The target is a DUF386 domain-containing protein from Eubacteriales; the sequence shown may be one domain of it.

Target sequence: MCQILKKNTGKRFVGNWFVLENLQNNEVKDMIYDEIINAGQYRGVHPGIDRVLEEMQKFTPDNYPKERLSLDGDNLFLLFGNYETHSPEGALTEAHQQYIDVMYMVEGTETIYVKPVSRMQKVTKPYDPSIEALLGETDADATPVRLEAGCFIVLFPQDAHAPACYAEGPAAVKKIIGKVRI

Starting binder sequence: MSEEFKEFLRKMAEYIRKNEKEEAKKLMKEKGLDALDFADVVREIKKAGYKVDMGFVSQFVAFLQQ

A model of the two together, with the target as the first chain:
Amino acid sequence: MCQILKKNTGKRFVGNWFVLENLQNNEVKDMIYDEIINAGQYRGVHPGIDRVLEEMQKFTPDNYPKERLSLDGDNLFLLFGNYETHSPEGALTEAHQQYIDVMYMVEGTETIYVKPVSRMQKVTKPYDPSIEALLGETDADATPVRLEAGCFIVLFPQDAHAPACYAEGPAAVKKIIGKVRI
Amino acid sequence: MSEEFKEFLRKMAEYIRKNEKEEAKKLMKEKGLDALDFADVVREIKKAGYKVDMGFVSQFVAFLQQ
Repeated sequence: MCQILKKNTGKRFVGNWFVLENLQNNEVKDMIYDEIINAGQYRGVHPGIDRVLEEMQKFTPDNYPKERLSLDGDNLFLLFGNYETHSPEGALTEAHQQYIDVMYMVEGTETIYVKPVSRMQKVTKPYDPSIEALLGETDADATPVRLEAGCFIVLFPQDAHAPACYAEGPAAVKKIIGKVRI
Repeated sequence: MSEEFKEFLRKMAEYIRKNEKEEAKKLMKEKGLDALDFADVVREIKKAGYKVDMGFVSQFVAFLQQ
């Protein structure tokens, strides 16, 4: 169960949430964090996100692919992560420009440190299309988001993130990453 | 381009295509390269004529930070 949903307030980085920039620009959306069983509440945010959230629900720890799954060429695809979490100390924060990240935890737990890209204190590698990423140091004031099994998070281009970190020590995870081209 | 660098690029391209993250990380470390250098490596792989899948590249960026 997503613990953050139970703390739903007016100033949160989790749950049903839209940032003021989205209202002013209509191009910028706030991150989303919820249980996958609530995915239907977000239909219409983006058709690629709708599709990815629907497809992610078809997989279990016992039915977990090793190869990427293309839903629409390079416009829409799933990556199947299977790894151990690592120490947040020295972790790099990344941000993307051409894809929205939709992450769904099938098994295990990780902490993702999230901060607006515009407020990153130290960018060590500016956005590079060769890797579709900007890289920087993870700031001490970044918001920890605990992604637990059965929960998903949507990270838009402005949502810089340091994924795959542990809180209590290394643990195995199976995490699907949906890539939705903007 | 030197024969050694050519072989490095070929191996890296193959590791990325096969999603062999540990082997790629080991090879980069042997050459004194880290996650911040990976973009340059991908660019050189493309210049050498190898195809690179952006989905695999993004997975490698996160893994190389470990």

Nothing here has been measured in a laboratory: the structures and the effects on binding are all computed.

Step 1. The starting design is the parent. Gly55 sits in the binder's loop before helix 4 and only grazes the target's Phe77 and Leu79, while Gln65, near the end of helix 4, packs against the target's Leu92. What does the double swap G55W/Q65K do?

Prediction: The pair is predicted to diminish binding, and the parent stays. The model settles on no reliable placement for the variant, so new contacts can't be read. One possible reason is bulk: tryptophan is the largest side chain, and it replaces a residue that has none. The two swaps came together, so neither can be blamed alone.

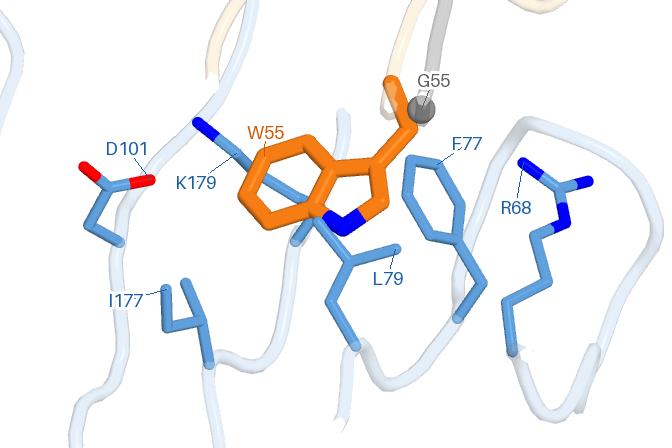
G55W laid onto the earlier design's pose, with the old side chain in gray, the new one in orange and target residues including Arg68, Phe77 and Leu79 in blue. Each close-up shows one of several predicted models, with close polar atoms joined by dashes; the description keeps to bonds found in a majority of the models.

Step 2. Phe38 lies in helix 3 of the binder and has no steady contact with the target. What follows from F38H in the same parent?

Prediction: Predicted affinity decreases, so Phe38 is kept. Again the modelled pose is too uncertain to show what His38 would touch. Since Phe38 hardly meets the target, the contacts don't explain the loss; perhaps the more polar histidine suits the binder's own packing less well.

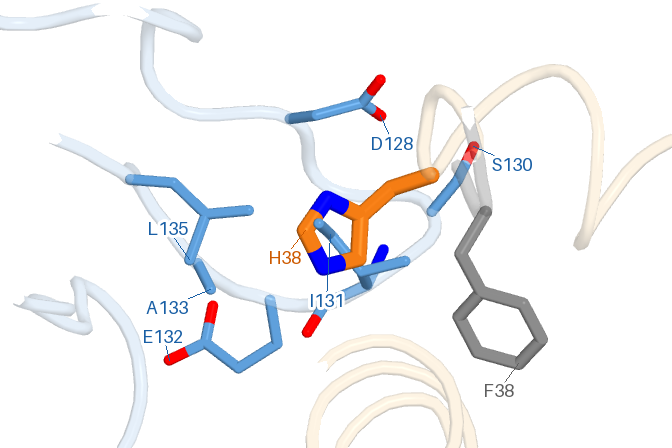
F38H laid onto the earlier design's pose, near the target's Asp128, Ser130 and Ile131.

Step 3. Two binder residues change at once. Arg43 in helix 3 forms a salt bridge with the target's Asp128, and Val57 in helix 4 packs against the target's Ile131. How does R43W/V57A compare with the parent?

Prediction: It is predicted to diminish binding, and the starting design remains the parent. No dependable pose emerges. Tryptophan carries no charge to pair with Asp128, which may contribute, but the smaller Ala57 arrives in the same step and the two effects can't be separated.

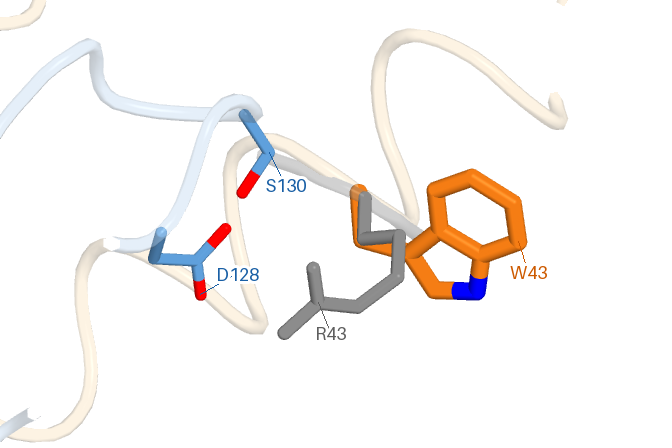
R43W in close-up, with the target's Asp128 and Ser130.

Step 4. Gly55 is tested by itself, this time with a long, positively charged side chain. It still only brushes the target's Phe77 and Leu79. Does G55K help or hurt?

Prediction: Predicted affinity decreases, and Gly55 stays in the parent. The variant's placement is unclear, so its contacts remain unknown. A likely reason is that this spot has little room for a side chain of any size.

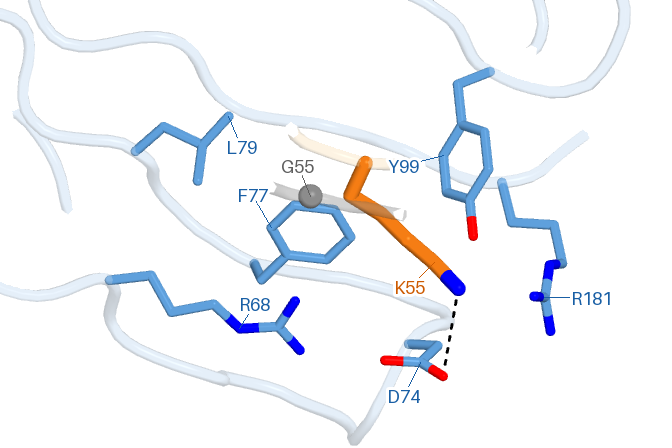
G55K in close-up, with target residues including Arg68, Asp74, Phe77 and Leu79.

Step 5. Lys46, toward the end of helix 3, makes only a fleeting contact with the target's Ser130. What does K46Y, a change from a charged chain to an aromatic one, do to the parent?

Prediction: This swap is predicted to boost binding by a large margin, and K46Y is carried forward in a new parent. Tyr46 itself shows no steady contact with the target. The gains appear elsewhere: the binder's Gln65 now hydrogen-bonds to the backbone of the target's Leu92, and its Gln66 packs against the target's Tyr83. How a change at position 46 leads to them isn't clear from the contacts.

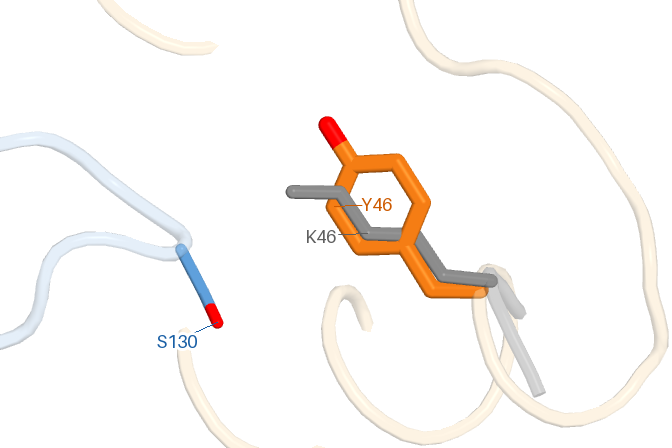
K46Y in close-up, with the target's Ser130.

Step 6. Phe56 opens helix 4 and, in the new parent, has no steady contact with the target. F56Y adds a single hydroxyl group. What is the effect?

Prediction: Predicted affinity decreases sharply, and the parent keeps Phe56. The model gives no trustworthy pose for Tyr56, and the contacts offer no explanation for so large a drop from so small a change.

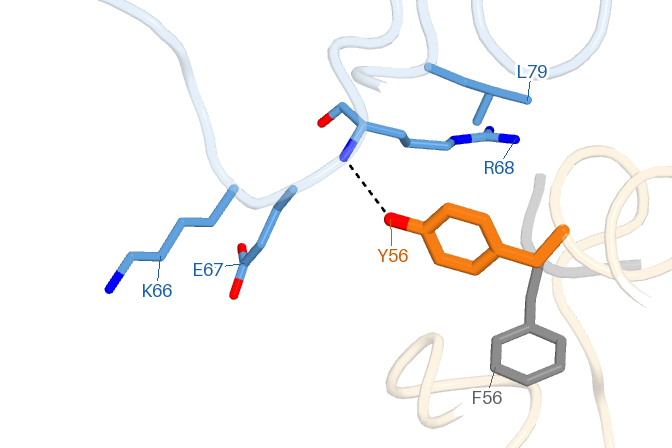
F56Y in close-up, with the target's Lys66, Glu67, Arg68 and Leu79.

Step 7. Four swaps are made together: D53Q/F56Y/S58Q/A62V. In the parent, the binder's Asp53 forms a salt bridge with the target's Arg68, and Phe56 has no steady contact. Ser58 lightly touches the target's Leu79, Glu94 and Lys179, and Ala62 grazes its His86. Where does predicted binding go?

Prediction: The set is predicted to boost binding, and all four swaps enter the parent. Gln53 loses the salt bridge, but Tyr56 now hydrogen-bonds to the target's Glu67 and to the backbone of Arg68, and packs on Arg68 and Leu79. Gln58 hydrogen-bonds to His96, Glu132 and Lys179 and to the backbone of Ile131 and Glu132, and packs on His96. Val62 adds only light touches. A few contacts made by Phe38, Ala39 and Gln66 disappear. Glutamine's longer polar side chain probably reaches partners that serine can't, though the gain belongs to the set as a whole.

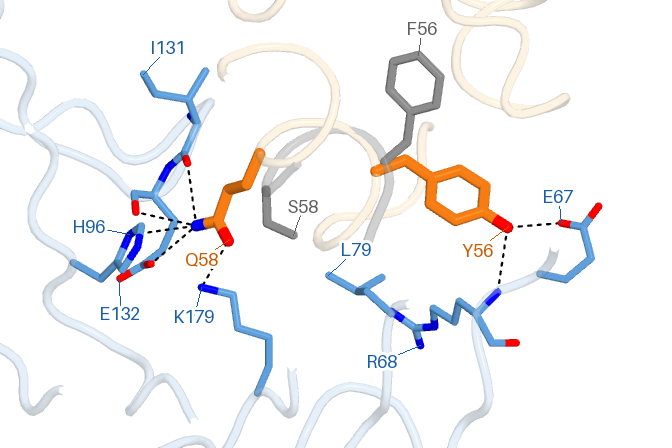
S58Q and F56Y in close-up, with target residues including Glu67, Arg68, His96, Glu132 and Lys179.

Step 8. Gln58, in helix 4, now holds that network of hydrogen bonds to the target's His96, Glu132 and Lys179 and to the backbone of Ile131 and Glu132. What if Q58Y puts an aromatic ring there?

Prediction: Predicted affinity decreases by a wide margin, and Gln58 stays. No firm pose is found for the tyrosine. Its bulkier ring, with a single hydroxyl, probably can't replace the several hydrogen bonds of glutamine.

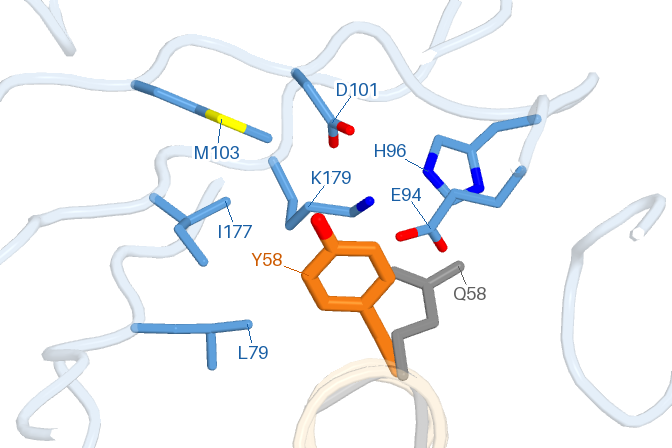
Q58Y in close-up, with target residues including Glu94, His96, Asp101 and Lys179.

Step 9. Gln66, the binder's final residue, hydrogen-bonds to the backbone of the target's Glu84 and packs on its His86. What does Q66E, similar in shape but negatively charged, change?

Prediction: Almost nothing: predicted affinity is about level, and the parent keeps Gln66. Glu66 loses its steady contacts, perhaps because its charge is unwelcome near Glu84. Elsewhere, the binder's Ala39 now packs on the target's Lys125, while Arg43 comes close to that same lysine, like charge facing like.

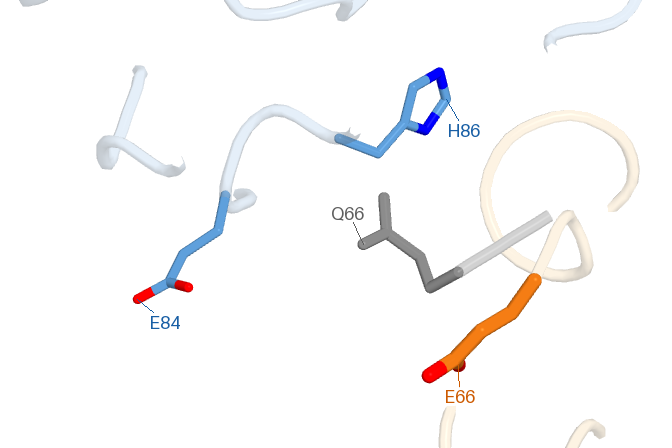
Q66E in close-up, with the target's Glu84 and His86.

Step 10. Another four swaps go in together: V42L/M54L/Q58E/V61M. In the parent, Val42 packs on the target's Ser130 and Ile131, Met54 on its Glu132, and Val61 on its Leu135, while Gln58 holds its hydrogen-bond network. Is the combination an improvement?

Prediction: It is predicted to diminish binding strongly, so none of the four is kept. Leu42 still packs on Ile131 and Met61 on Leu135. Leu54 packs on the target's Asp74 and Phe77, and its backbone hydrogen-bonds to Arg68. Glu58 keeps His96 and forms a salt bridge with Lys179, but it also lies near the acidic Glu94 and Asp101. That repulsion is a plausible cost, though with four changes at once it can't be singled out.

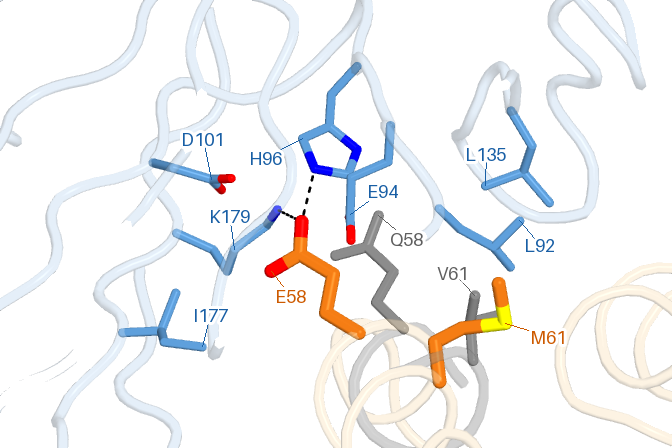
Q58E and V61M in close-up, with target residues including Glu94, His96, Asp101, Leu135 and Lys179.

Step 11. Position 58 is tested alone again. Gln58 still has its hydrogen bonds to the target's side chains and backbone. Can the shorter, still polar side chain of Q58T do the same work?

Prediction: Predicted affinity decreases greatly, and the parent is unchanged. Thr58 still packs on the target's His96, but the hydrogen bonds of Gln58 are gone, as is the one from the binder's Tyr56 to the target's Glu67. Threonine is probably too short to reach the partners glutamine had.

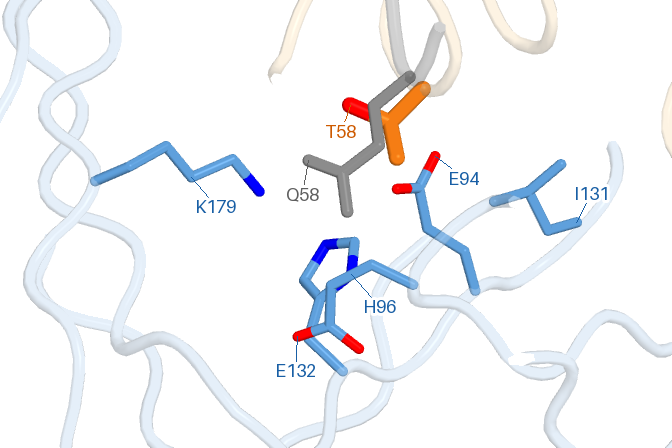
Q58T in close-up, with the target's Glu94, His96, Ile131, Glu132 and Lys179.

Step 12. Arg43 in helix 3 pairs with the target's Asp128 through a salt bridge. What does R43M, which keeps a long side chain but removes the charge, do by itself?

Prediction: It is predicted to diminish binding by a large margin, and Arg43 stays. The pose is too uncertain to list new contacts. The likely reason is the lost charge, since methionine can't form a salt bridge with Asp128.

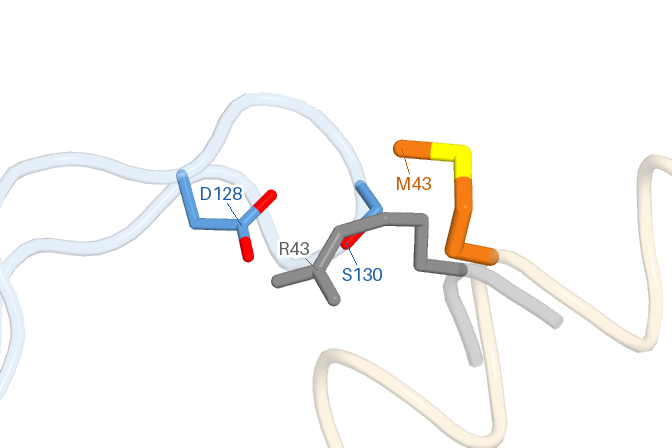
R43M in close-up, with the target's Asp128 and Ser130.

Step 13. Leu36 in helix 3 packs on the target's Leu92, Lys125 and Leu135. Tyr56 hydrogen-bonds to its Glu67 and to the backbone of Arg68, and packs on Arg68 and Leu79. How does L36W/Y56E fare?

Prediction: Predicted affinity decreases sharply, and both old residues remain. Trp36 actually touches more of the target, adding Thr124 and Gly136 and a hydrogen bond from its own backbone to Lys125. Glu56, however, has no steady contact, and Gln58 loses its bond to the backbone of Ile131. Negative charge near the target's Glu67 may be unfavorable, but the two swaps weren't tested apart.

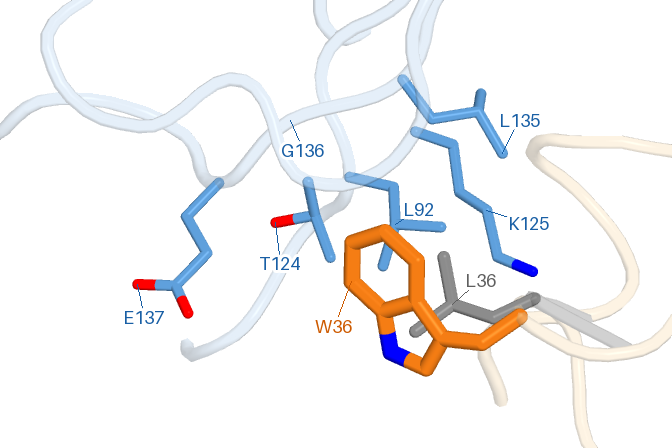
L36W in close-up, with target residues including Leu92, Thr124, Lys125 and Leu135.

Step 14. The swaps are A39M/G55V/Y56D/V61F. In the parent, Ala39 packs on the target's Ile131 and Val61 on its Leu135. Gly55 grazes Arg68, Phe77 and Leu79, and Tyr56 has the contacts just described. What happens?

Prediction: The set is predicted to diminish binding greatly, and the parent stands. No reliable pose is available for any of the four. Aspartate lacks the aromatic ring with which Tyr56 packs on the target, which may be part of the cause, but the blame can't be divided.

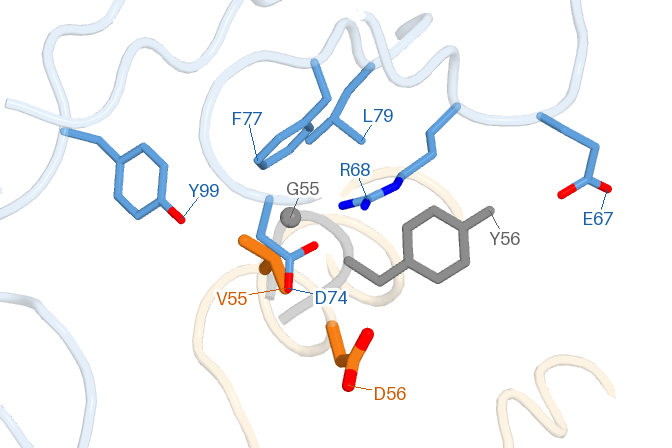
G55V and Y56D in close-up, with target residues including Glu67, Arg68, Phe77 and Leu79.

Step 15. Here the swaps are V42I/R43M/Y56D/V62A. Val42 packs on the target's Ser130 and Ile131, Arg43 bridges to Asp128, Tyr56 holds Glu67 and Arg68, and Val62 only lightly touches the target around His86 and Glu94. Does this version compete with the parent?

Prediction: No; predicted affinity decreases by a large margin, and nothing is carried forward. Its pose is again unresolved. Loss of the charge pair with Asp128 probably contributes, since R43M alone is also predicted to be costly, but the share of the other three is unknown.

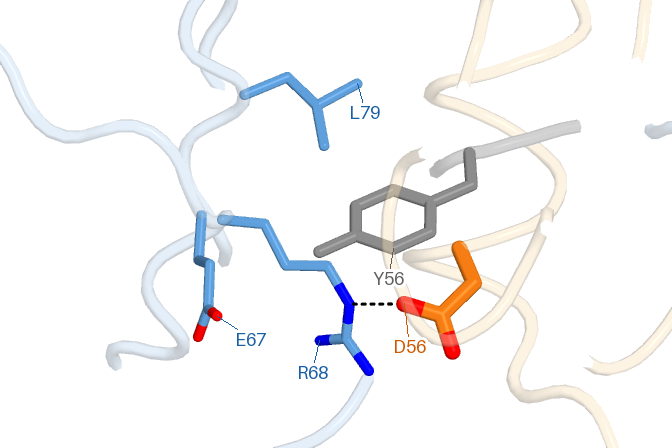
Y56D in close-up, with the target's Glu67, Arg68 and Leu79.

Step 16. Met54, in the loop before helix 4, packs on the target's Glu132, and Gln59 in helix 4 packs on its Leu79. What does M54I/Q59M do?

Prediction: The pair is predicted to boost binding, and both swaps join the parent. Ile54 packs on the target's Asp74, Phe77 and Tyr99, and its backbone hydrogen-bonds to Arg68. Met59 still packs on Leu79. Leu36 gains Thr124 and Gln66 gains Glu84, while Ala39, Val42 and Gln58 each give up a contact. More greasy surface against Phe77, Tyr99 and Leu79 may help, but the pair wasn't split.

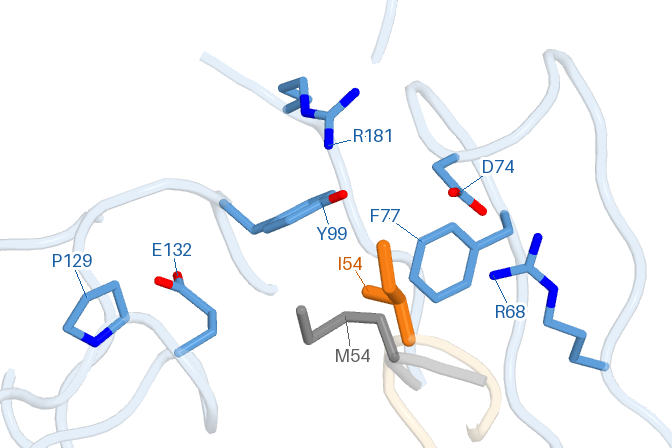
M54I in close-up, with target residues including Arg68, Asp74, Phe77, Tyr99 and Glu132.

The overall best is this last parent, which carries K46Y, D53Q, F56Y, S58Q, A62V, M54I and Q59M and has a much higher predicted affinity than the starting design: MSEEFKEFLRKMAEYIRKNEKEEAKKLMKEKGLDALDFADVVREIYKAGYKVQIGYVQMFVVFLQQ

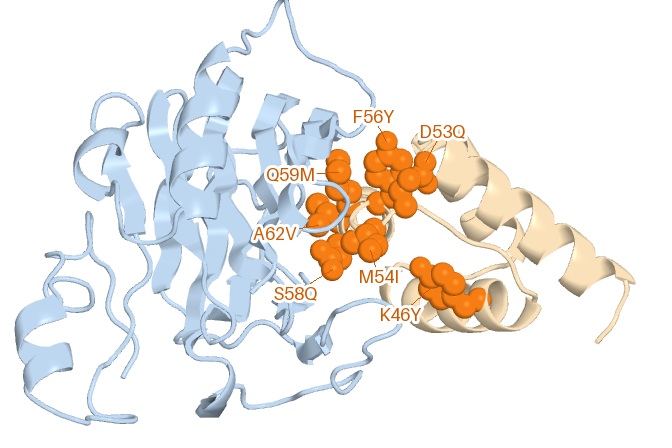
The whole final complex, with the target in pale blue, the binder in pale orange and the side chains that differ from the start as orange spheres.

What, then, do the predictions favor against this target? Position 43 wants a positive charge facing the target's Asp128: methionine alone is costly, and tryptophan also loses, though alongside another swap. Position 58 wants glutamine, long and polar enough to serve His96, Lys179 and the nearby backbone; tyrosine and threonine each fail alone, and glutamate fails within a set. Position 56 favors tyrosine in the later parents, where sets containing an acid there do badly, yet F56Y alone lowers predicted affinity in an earlier one, so its value seems to depend on its neighbors.

Greasy side chains suit positions 36, 42, 54, 57 and 59, which meet Leu92, Ile131, Phe77 and Leu79, but bigger isn't reliably better, and the evidence there comes from combined swaps. Gly55 is best left bare: lysine alone hurts, and tryptophan and valine appear only in losing sets. Phe38 is better kept than changed to histidine, and Tyr46 is strongly favored over lysine, both for reasons the contacts don't show. Position 66 is forgiving, with glutamine and glutamate about equal. Above all, avoid giving up the charge at 43 or the hydrogen bonds at 58.